Q: The target is a HicB family antitoxin from a Bacteroides toxin-antitoxin system.

Target sequence: MSRKDLQYYKSLEYNVIIKKEELDGEKWYVAYCNELGLNACHGIGEDKVSALNSFIEEKDAFIEMLYEKGEPIPEVVNEEQNSSGTFSVRTSSWVHSSLIQQAKMNGVSLNSYVNQLLAYGIGQHDVSLKCERKIDEIDEKITAQNDMIFPK

Starting minibinder: SEEIIRELKKITAQIKILLRQIADFIANIGKKSPEEREYFFSKDLPNMLYTIGRHLDKLEELLAQ

In silico complex, binder last:
Amino acid sequence: MSRKDLQYYKSLEYNVIIKKEELDGEKWYVAYCNELGLNACHGIGEDKVSALNSFIEEKDAFIEMLYEKGEPIPEVVNEEQNSSGTFSVRTSSWVHSSLIQQAKMNGVSLNSYVNQLLAYGIGQHDVSLKCERKIDEIDEKITAQNDMIFPK
Amino acid sequence: SEEIIRELKKITAQIKILLRQIADFIANIGKKSPEEREYFFSKDLPNMLYTIGRHLDKLEELLAQ
């Protein structure tokens, strides 16, 4: 419940992404981090160093604004912390109850059902970037007409 | 004065990028999920408008020189 002081958050070392952008025929370097997002918090410059320095200024201003408003300030994401395959999710009671009921209707554990949904969602996103023809292929199975789930 | 012109150009570009991002979201609003719309209007947009205001203040300071 307690949060750190402002200096703690301003000292965070985000991983900065620098990309090129074109505006009115001129090229700029744009710097941002995933944790704070590109939209409201980015720096720009004529070269990468200038863009990075611009981002540091914009990040400090953005963090100060969030701190003054009492809003959560995203901390640096460490990718290695989630390699175990176990994580915690907070859901609404409606979502939680719906998952329980659907797992029961499908004859599987809640954990198994949630894993199926997550794998499906990951697969659906990947497939939506590919030819629809391949995804919608339906064979004439007597027992499984039109219920083929996308191939893995 | 060359440095001032360079700074004005940078600030103008920062404002234009933010405005383009807003215009692009609105132009494609029909393709956005309800969750994407809520996040944009409740979080991104207020923060983007605040940032535009900061850049406009800087621009006014430079023009007062």

A: All structures and outcomes here are computed predictions, untested by experiment.

Q: The first candidate changes binder Pro46, which has no steady target contact, to Trp. What happens?

A: Computed binding is about level, so Pro46 stays. Trp rests against target Met65 and Lys69, and binder Lys43 pairs with target Glu71, but added contact need not mean added benefit.

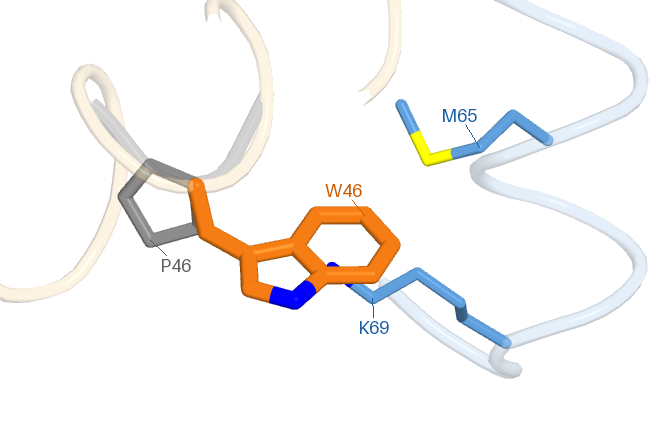
Pro46 to Trp, with the old side chain gray, the new one orange, and target Met65 and Lys69 blue. In every panel, a dashed line is a polar contact in that particular model; the text goes by what most predictions agree on, which may be fewer bonds.

Q: Binder Asp44 hydrogen-bonds to and leans on target Asn39. What about Asp44 to Ser?

A: It comes out behind in the prediction. Ser holds no steady contact and the binder shifts, suggesting that Asp44 helps anchor it.

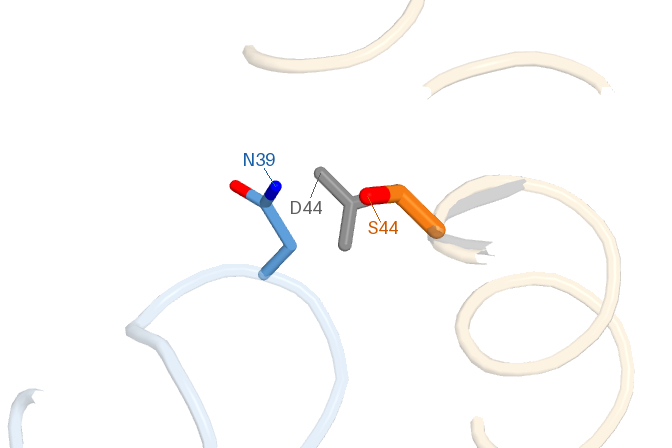
Asp44 to Ser, with target Asn39.

Q: Binder Ile17, on the first helix, only grazes target Leu23, Val30, His42 and Ile44. How does Ile17 to Tyr fare?

A: Computed binding goes up, and this becomes the working design. The binder resettles, with Tyr against target Glu21, Leu23, Val30, Leu38 and His42, while binder Lys16 leaves target Leu23. The larger ring probably fills a partly hydrophobic patch that Ile hardly reaches.

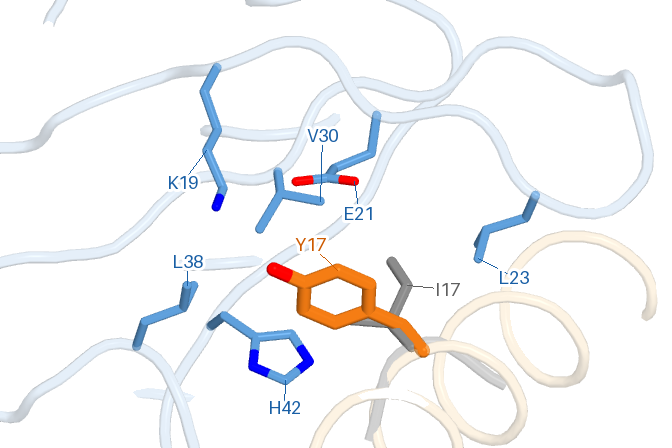
Ile17 to Tyr, with target Glu21, Leu23, Val30, Leu38 and His42.

Q: Binder Met48 lies against target Asn39 and Ala40, and binder Thr51 hydrogen-bonds to that alanine's backbone. What about Met48 to Ser with Thr51 to Tyr?

A: That is a large predicted loss. Ser only brushes Asn39, Tyr meets target Ala40 and Glu58 without the hydrogen bond, and the binder moves. Lost packing or added bulk could be responsible; the pair doesn't separate them.

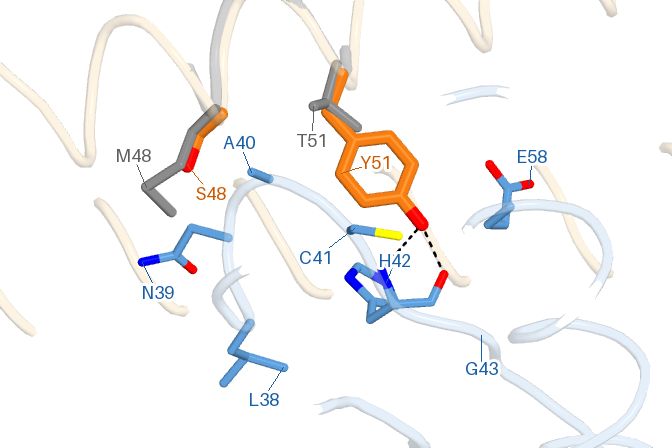
Met48 to Ser and Thr51 to Tyr, with target Asn39, Ala40 and Glu58.

Q: Back at the binder's contact with target Asn39, what does Asp44 to Thr do?

A: It is expected to hurt. Thr still touches Asn39 but makes no hydrogen bond, so touch alone seems insufficient.

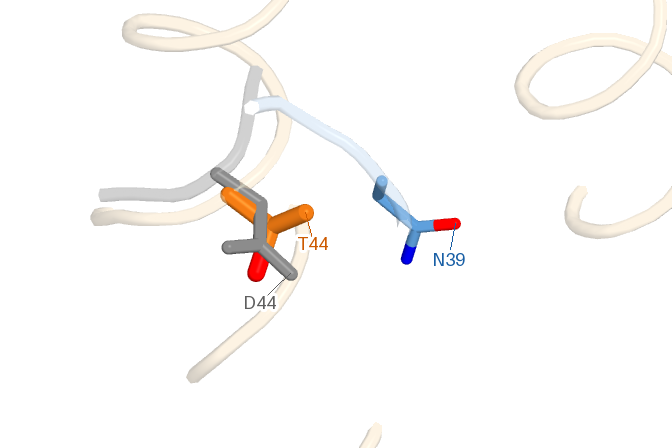
Asp44 to Thr, with target Asn39.

Q: And Glu38 to Arg, at a second-helix binder position with no lasting target contact?

A: The prediction hardly moves, so Glu38 stays. Arg finds no partner either, which may be why reversing the charge matters little.

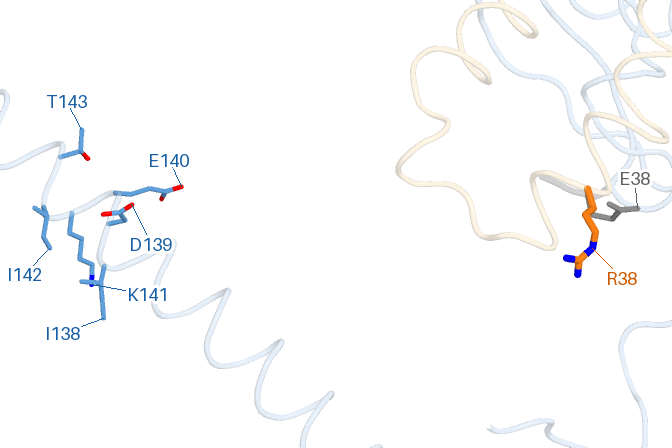
Glu38 to Arg, with target Ile138 through Thr143.

Q: Binder Tyr17 covers the patch around target Leu23 and Val30. What about Tyr17 to Asn?

A: Computed binding goes down sharply. Asn hydrogen-bonds to target His42, but a small polar group apparently cannot replace the ring's broad packing.

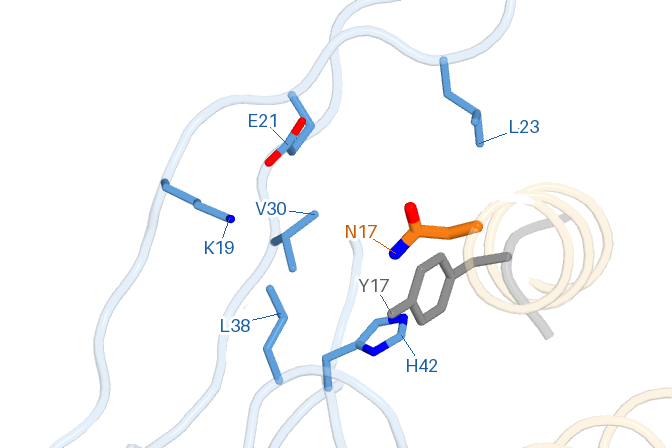
Tyr17 to Asn, with target Leu23, Val30, Leu38 and His42.

Q: Binder Arg54 forms a salt bridge with target Glu58. How does Arg54 to Trp do?

A: This candidate is less likely to bind, by the model. Trp lies against target Glu57, Glu58 and Ala61, the bridge is gone and the binder shifts. This acidic stretch of helix probably prefers a positive charge.

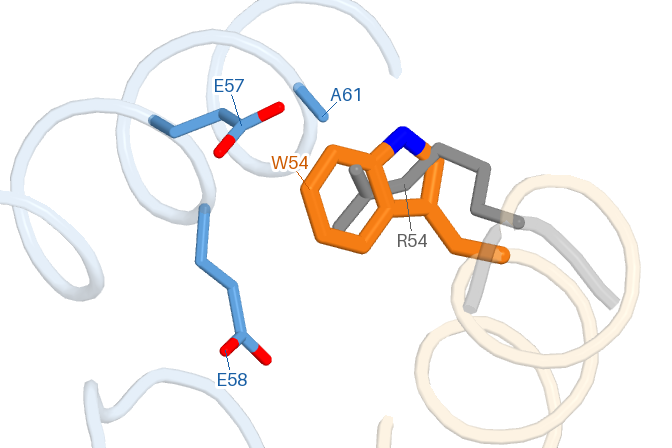
Arg54 to Trp, with target Glu57, Glu58 and Ala61.

Q: Binder Tyr17 sits on its patch, and binder Phe40 skims target Asn39. What about Tyr17 to Glu with Phe40 to Trp?

A: It falls far behind in the prediction, and the binder's placement is too uncertain to read contacts. Swapping the ring for a negative charge near target Glu21 is a plausible cause, but Trp may contribute.

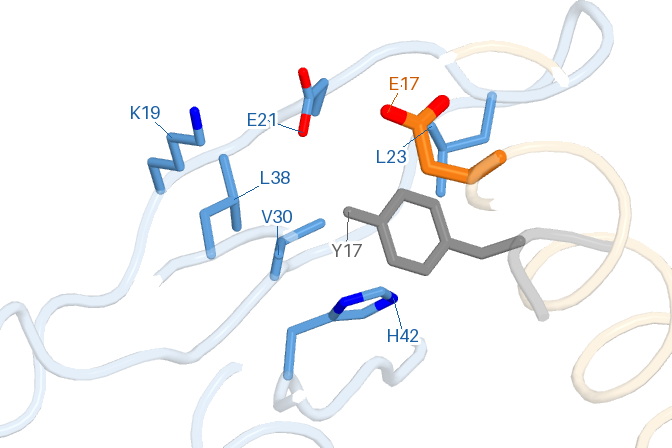
Tyr17 to Glu, with target Glu21, Leu23, Val30 and His42.

Q: Binder Asn47 touches target Phe62 and Met65, and binder Thr51 bonds to target Ala40's backbone. What comes of Asn47 to Asp with Thr51 to Val?

A: A predicted gain, and both enter the working design. Asp keeps those contacts and adds a salt bridge to target Lys69, though it sits near the negative target Glu71. Val only grazes target Ala40 and Glu58. The bridge may outweigh the lost hydrogen bond, but neither substitution can be credited alone.

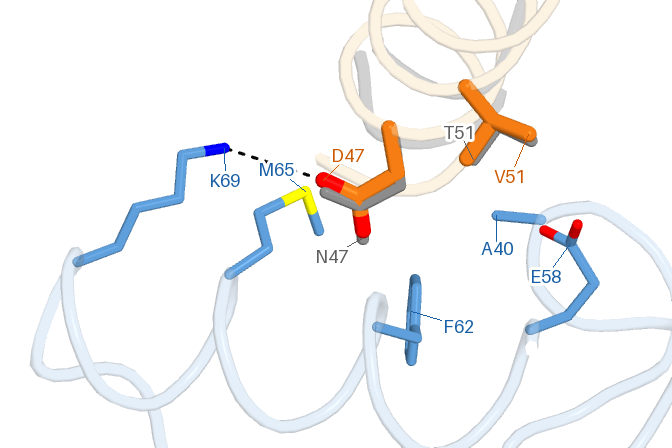
Asn47 to Asp and Thr51 to Val, with target Ala40, Glu58, Phe62, Met65 and Lys69.

Q: Binder Lys9 just reaches target Trp28. What about Lys9 to Arg?

A: It is roughly a tie in the prediction, so Lys9 remains. Arg forms salt bridges with target Glu26 and Glu46, perhaps too exposed to water to add much.

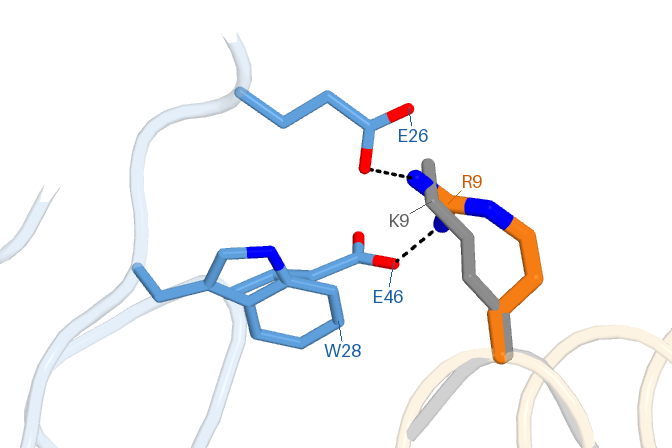
Lys9 to Arg, with target Glu26, Trp28 and Glu46.

Q: What about Asp44 to Phe, where the binder hydrogen-bonds to target Asn39?

A: Computed binding drops. Phe scarcely meets Asn39, and its ring cannot supply that bond, the likely reason again.

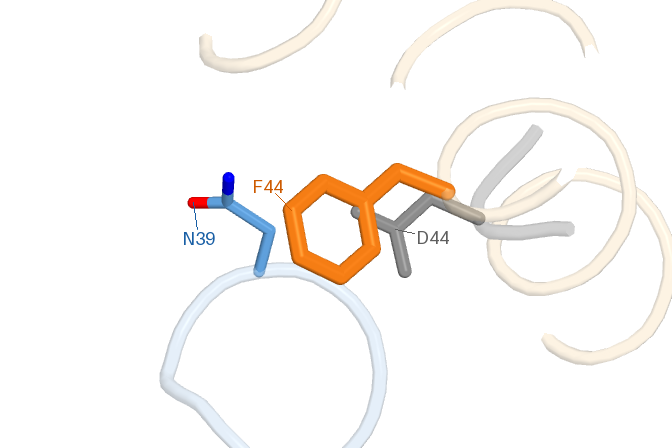
Asp44 to Phe, with target Asn39.

Q: Binder Val51 lightly touches target Ala40 and Glu58. What does Val51 to Met do?

A: Predicted binding holds about steady, and Val51 is kept. Met settles against target Glu58 and Phe62, and binder Gln14 hydrogen-bonds to target Ser54. The contacts don't explain why no gain follows.

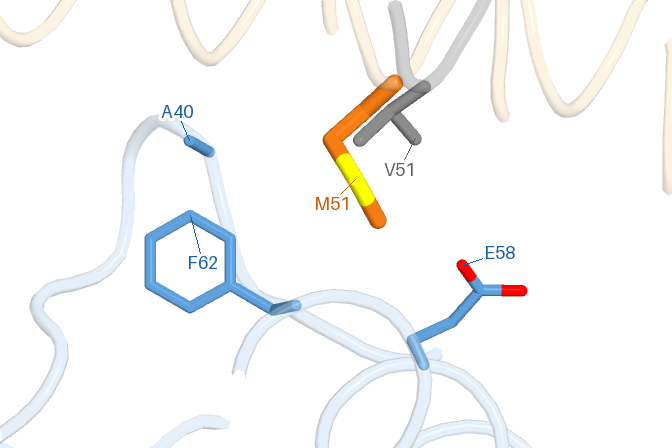
Val51 to Met, with target Ala40, Glu58 and Phe62.

Q: And Val51 to Leu, starting from the same light contacts?

A: That one is a predicted loss. Leu presses on target Ala40, while binder Met48 loses that alanine and binder Asp47 loses target Phe62. Since Met is tolerated, Leu's shape, more than its size, may disturb its neighbors.

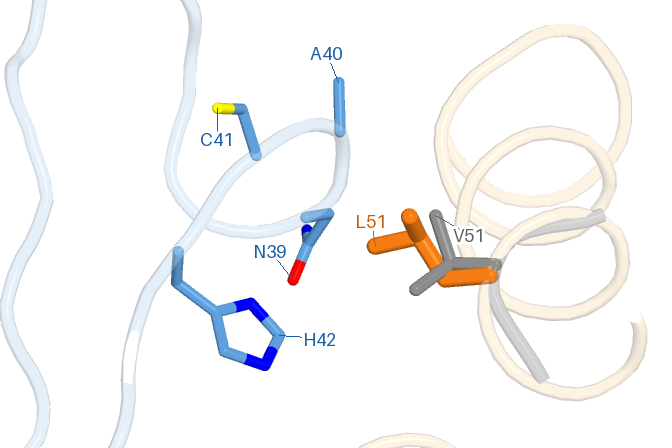
Val51 to Leu, with target Asn39 through His42.

Q: Binder Tyr17 covers the patch around target Val30, and binder Asp44 holds target Asn39. What about Tyr17 to Ile with Asp44 to Glu?

A: The pair is expected to hurt. Glu preserves the Asn39 contacts, while Ile only skims the patch. The earlier comparison of Ile with Tyr points to the missing ring, and Glu's own effect is unknown.

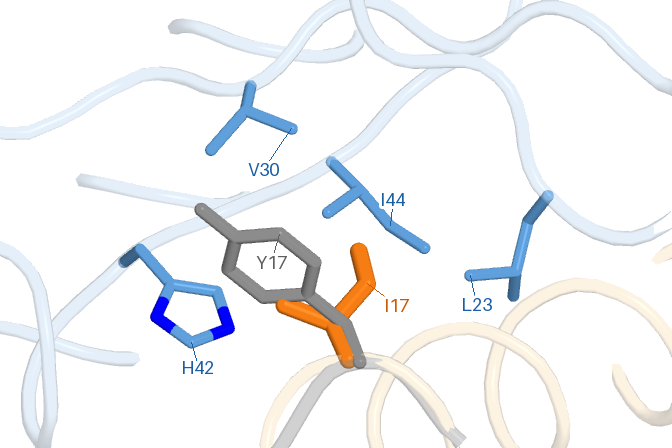
Tyr17 to Ile, with target Leu23, Val30, His42 and Ile44.

Q: Binder Met48 rests on target Asn39 and Ala40. How does Met48 to Leu fare?

A: It comes out behind in the prediction. Leu touches the same residues, but the binder shifts and its Asp44 no longer packs against Asn39. Flexible, unbranched Met may fit this target loop better.

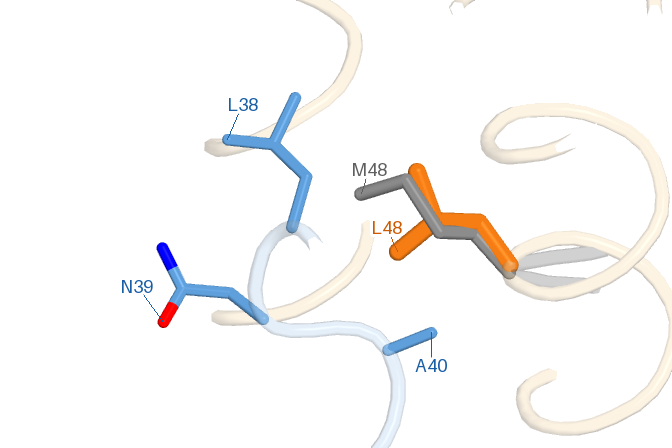
Met48 to Leu, with target Leu38, Asn39 and Ala40.

Q: What about Ser33 to Leu, at a binder loop position without a regular target partner?

A: Computed binding is essentially unchanged, so Ser33 stays. Leu makes no steady contact either, so this position probably lies outside the interface.

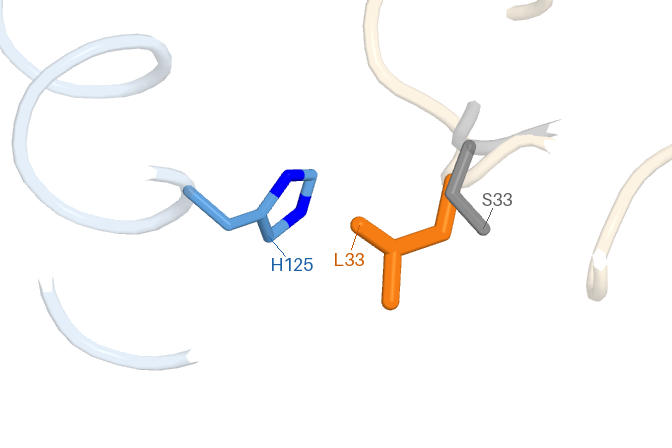
Ser33 to Leu, with target His125.

Q: Binder Leu18, on the first helix, lies against target His42. What does Leu18 to Ser do?

A: The candidate is more likely to bind, by the model, and becomes the working design. Ser hydrogen-bonds to His42, whose polar ring may suit a hydroxyl. Binder His55 also gains a hydrogen bond and packing with target Glu58 as binder Lys58 loses its salt bridge there, so the benefit may be partly indirect.

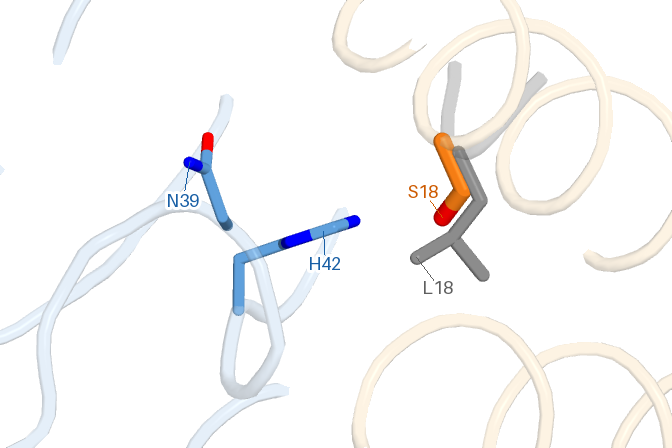
Leu18 to Ser, with target Asn39 and His42.

Q: Which design is best overall?

A: The one carrying Ile17 to Tyr, Leu18 to Ser, Asn47 to Asp and Thr51 to Val. It is far ahead of the start in the prediction, with a confidently modelled interface.

Final sequence: SEEIIRELKKITAQIKYSLRQIADFIANIGKKSPEEREYFFSKDLPDMLYVIGRHLDKLEELLAQ

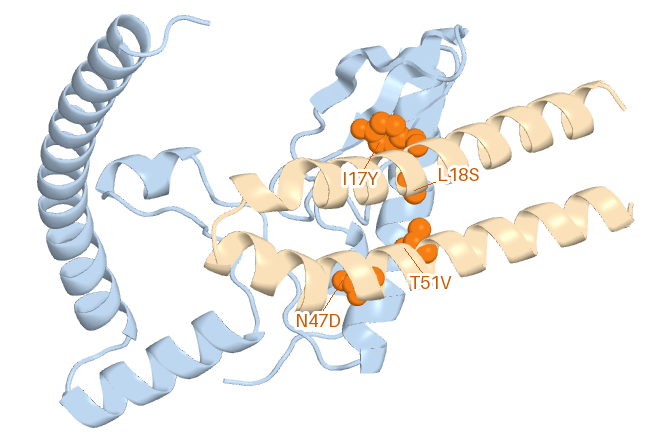
The whole final complex, with the target pale blue, the binder pale orange and side chains that differ from the start as orange spheres.

Q: So what does this target want from a binder?

A: On the binder's first helix, the predictions favor a large ring, Tyr17, over target Leu23, Val30 and Leu38, and a small hydrogen-bonding Ser18 beside target His42. Binder Lys9, Lys16 and Arg20 offer positive charge to target Glu26, Asp24 and Glu21.

On the second helix, they favor Asp44 hydrogen-bonding to target Asn39, flexible Met48 against the same loop, and positive Arg54 facing target Glu58. Binder Asp47, bridging to target Lys69, is favored together with binder Val51, where Met is also tolerated.

They argue against giving up the binder's ring at 17, its hydrogen bond at 44 or its salt bridge at 54, and against Leu at 48 or 51.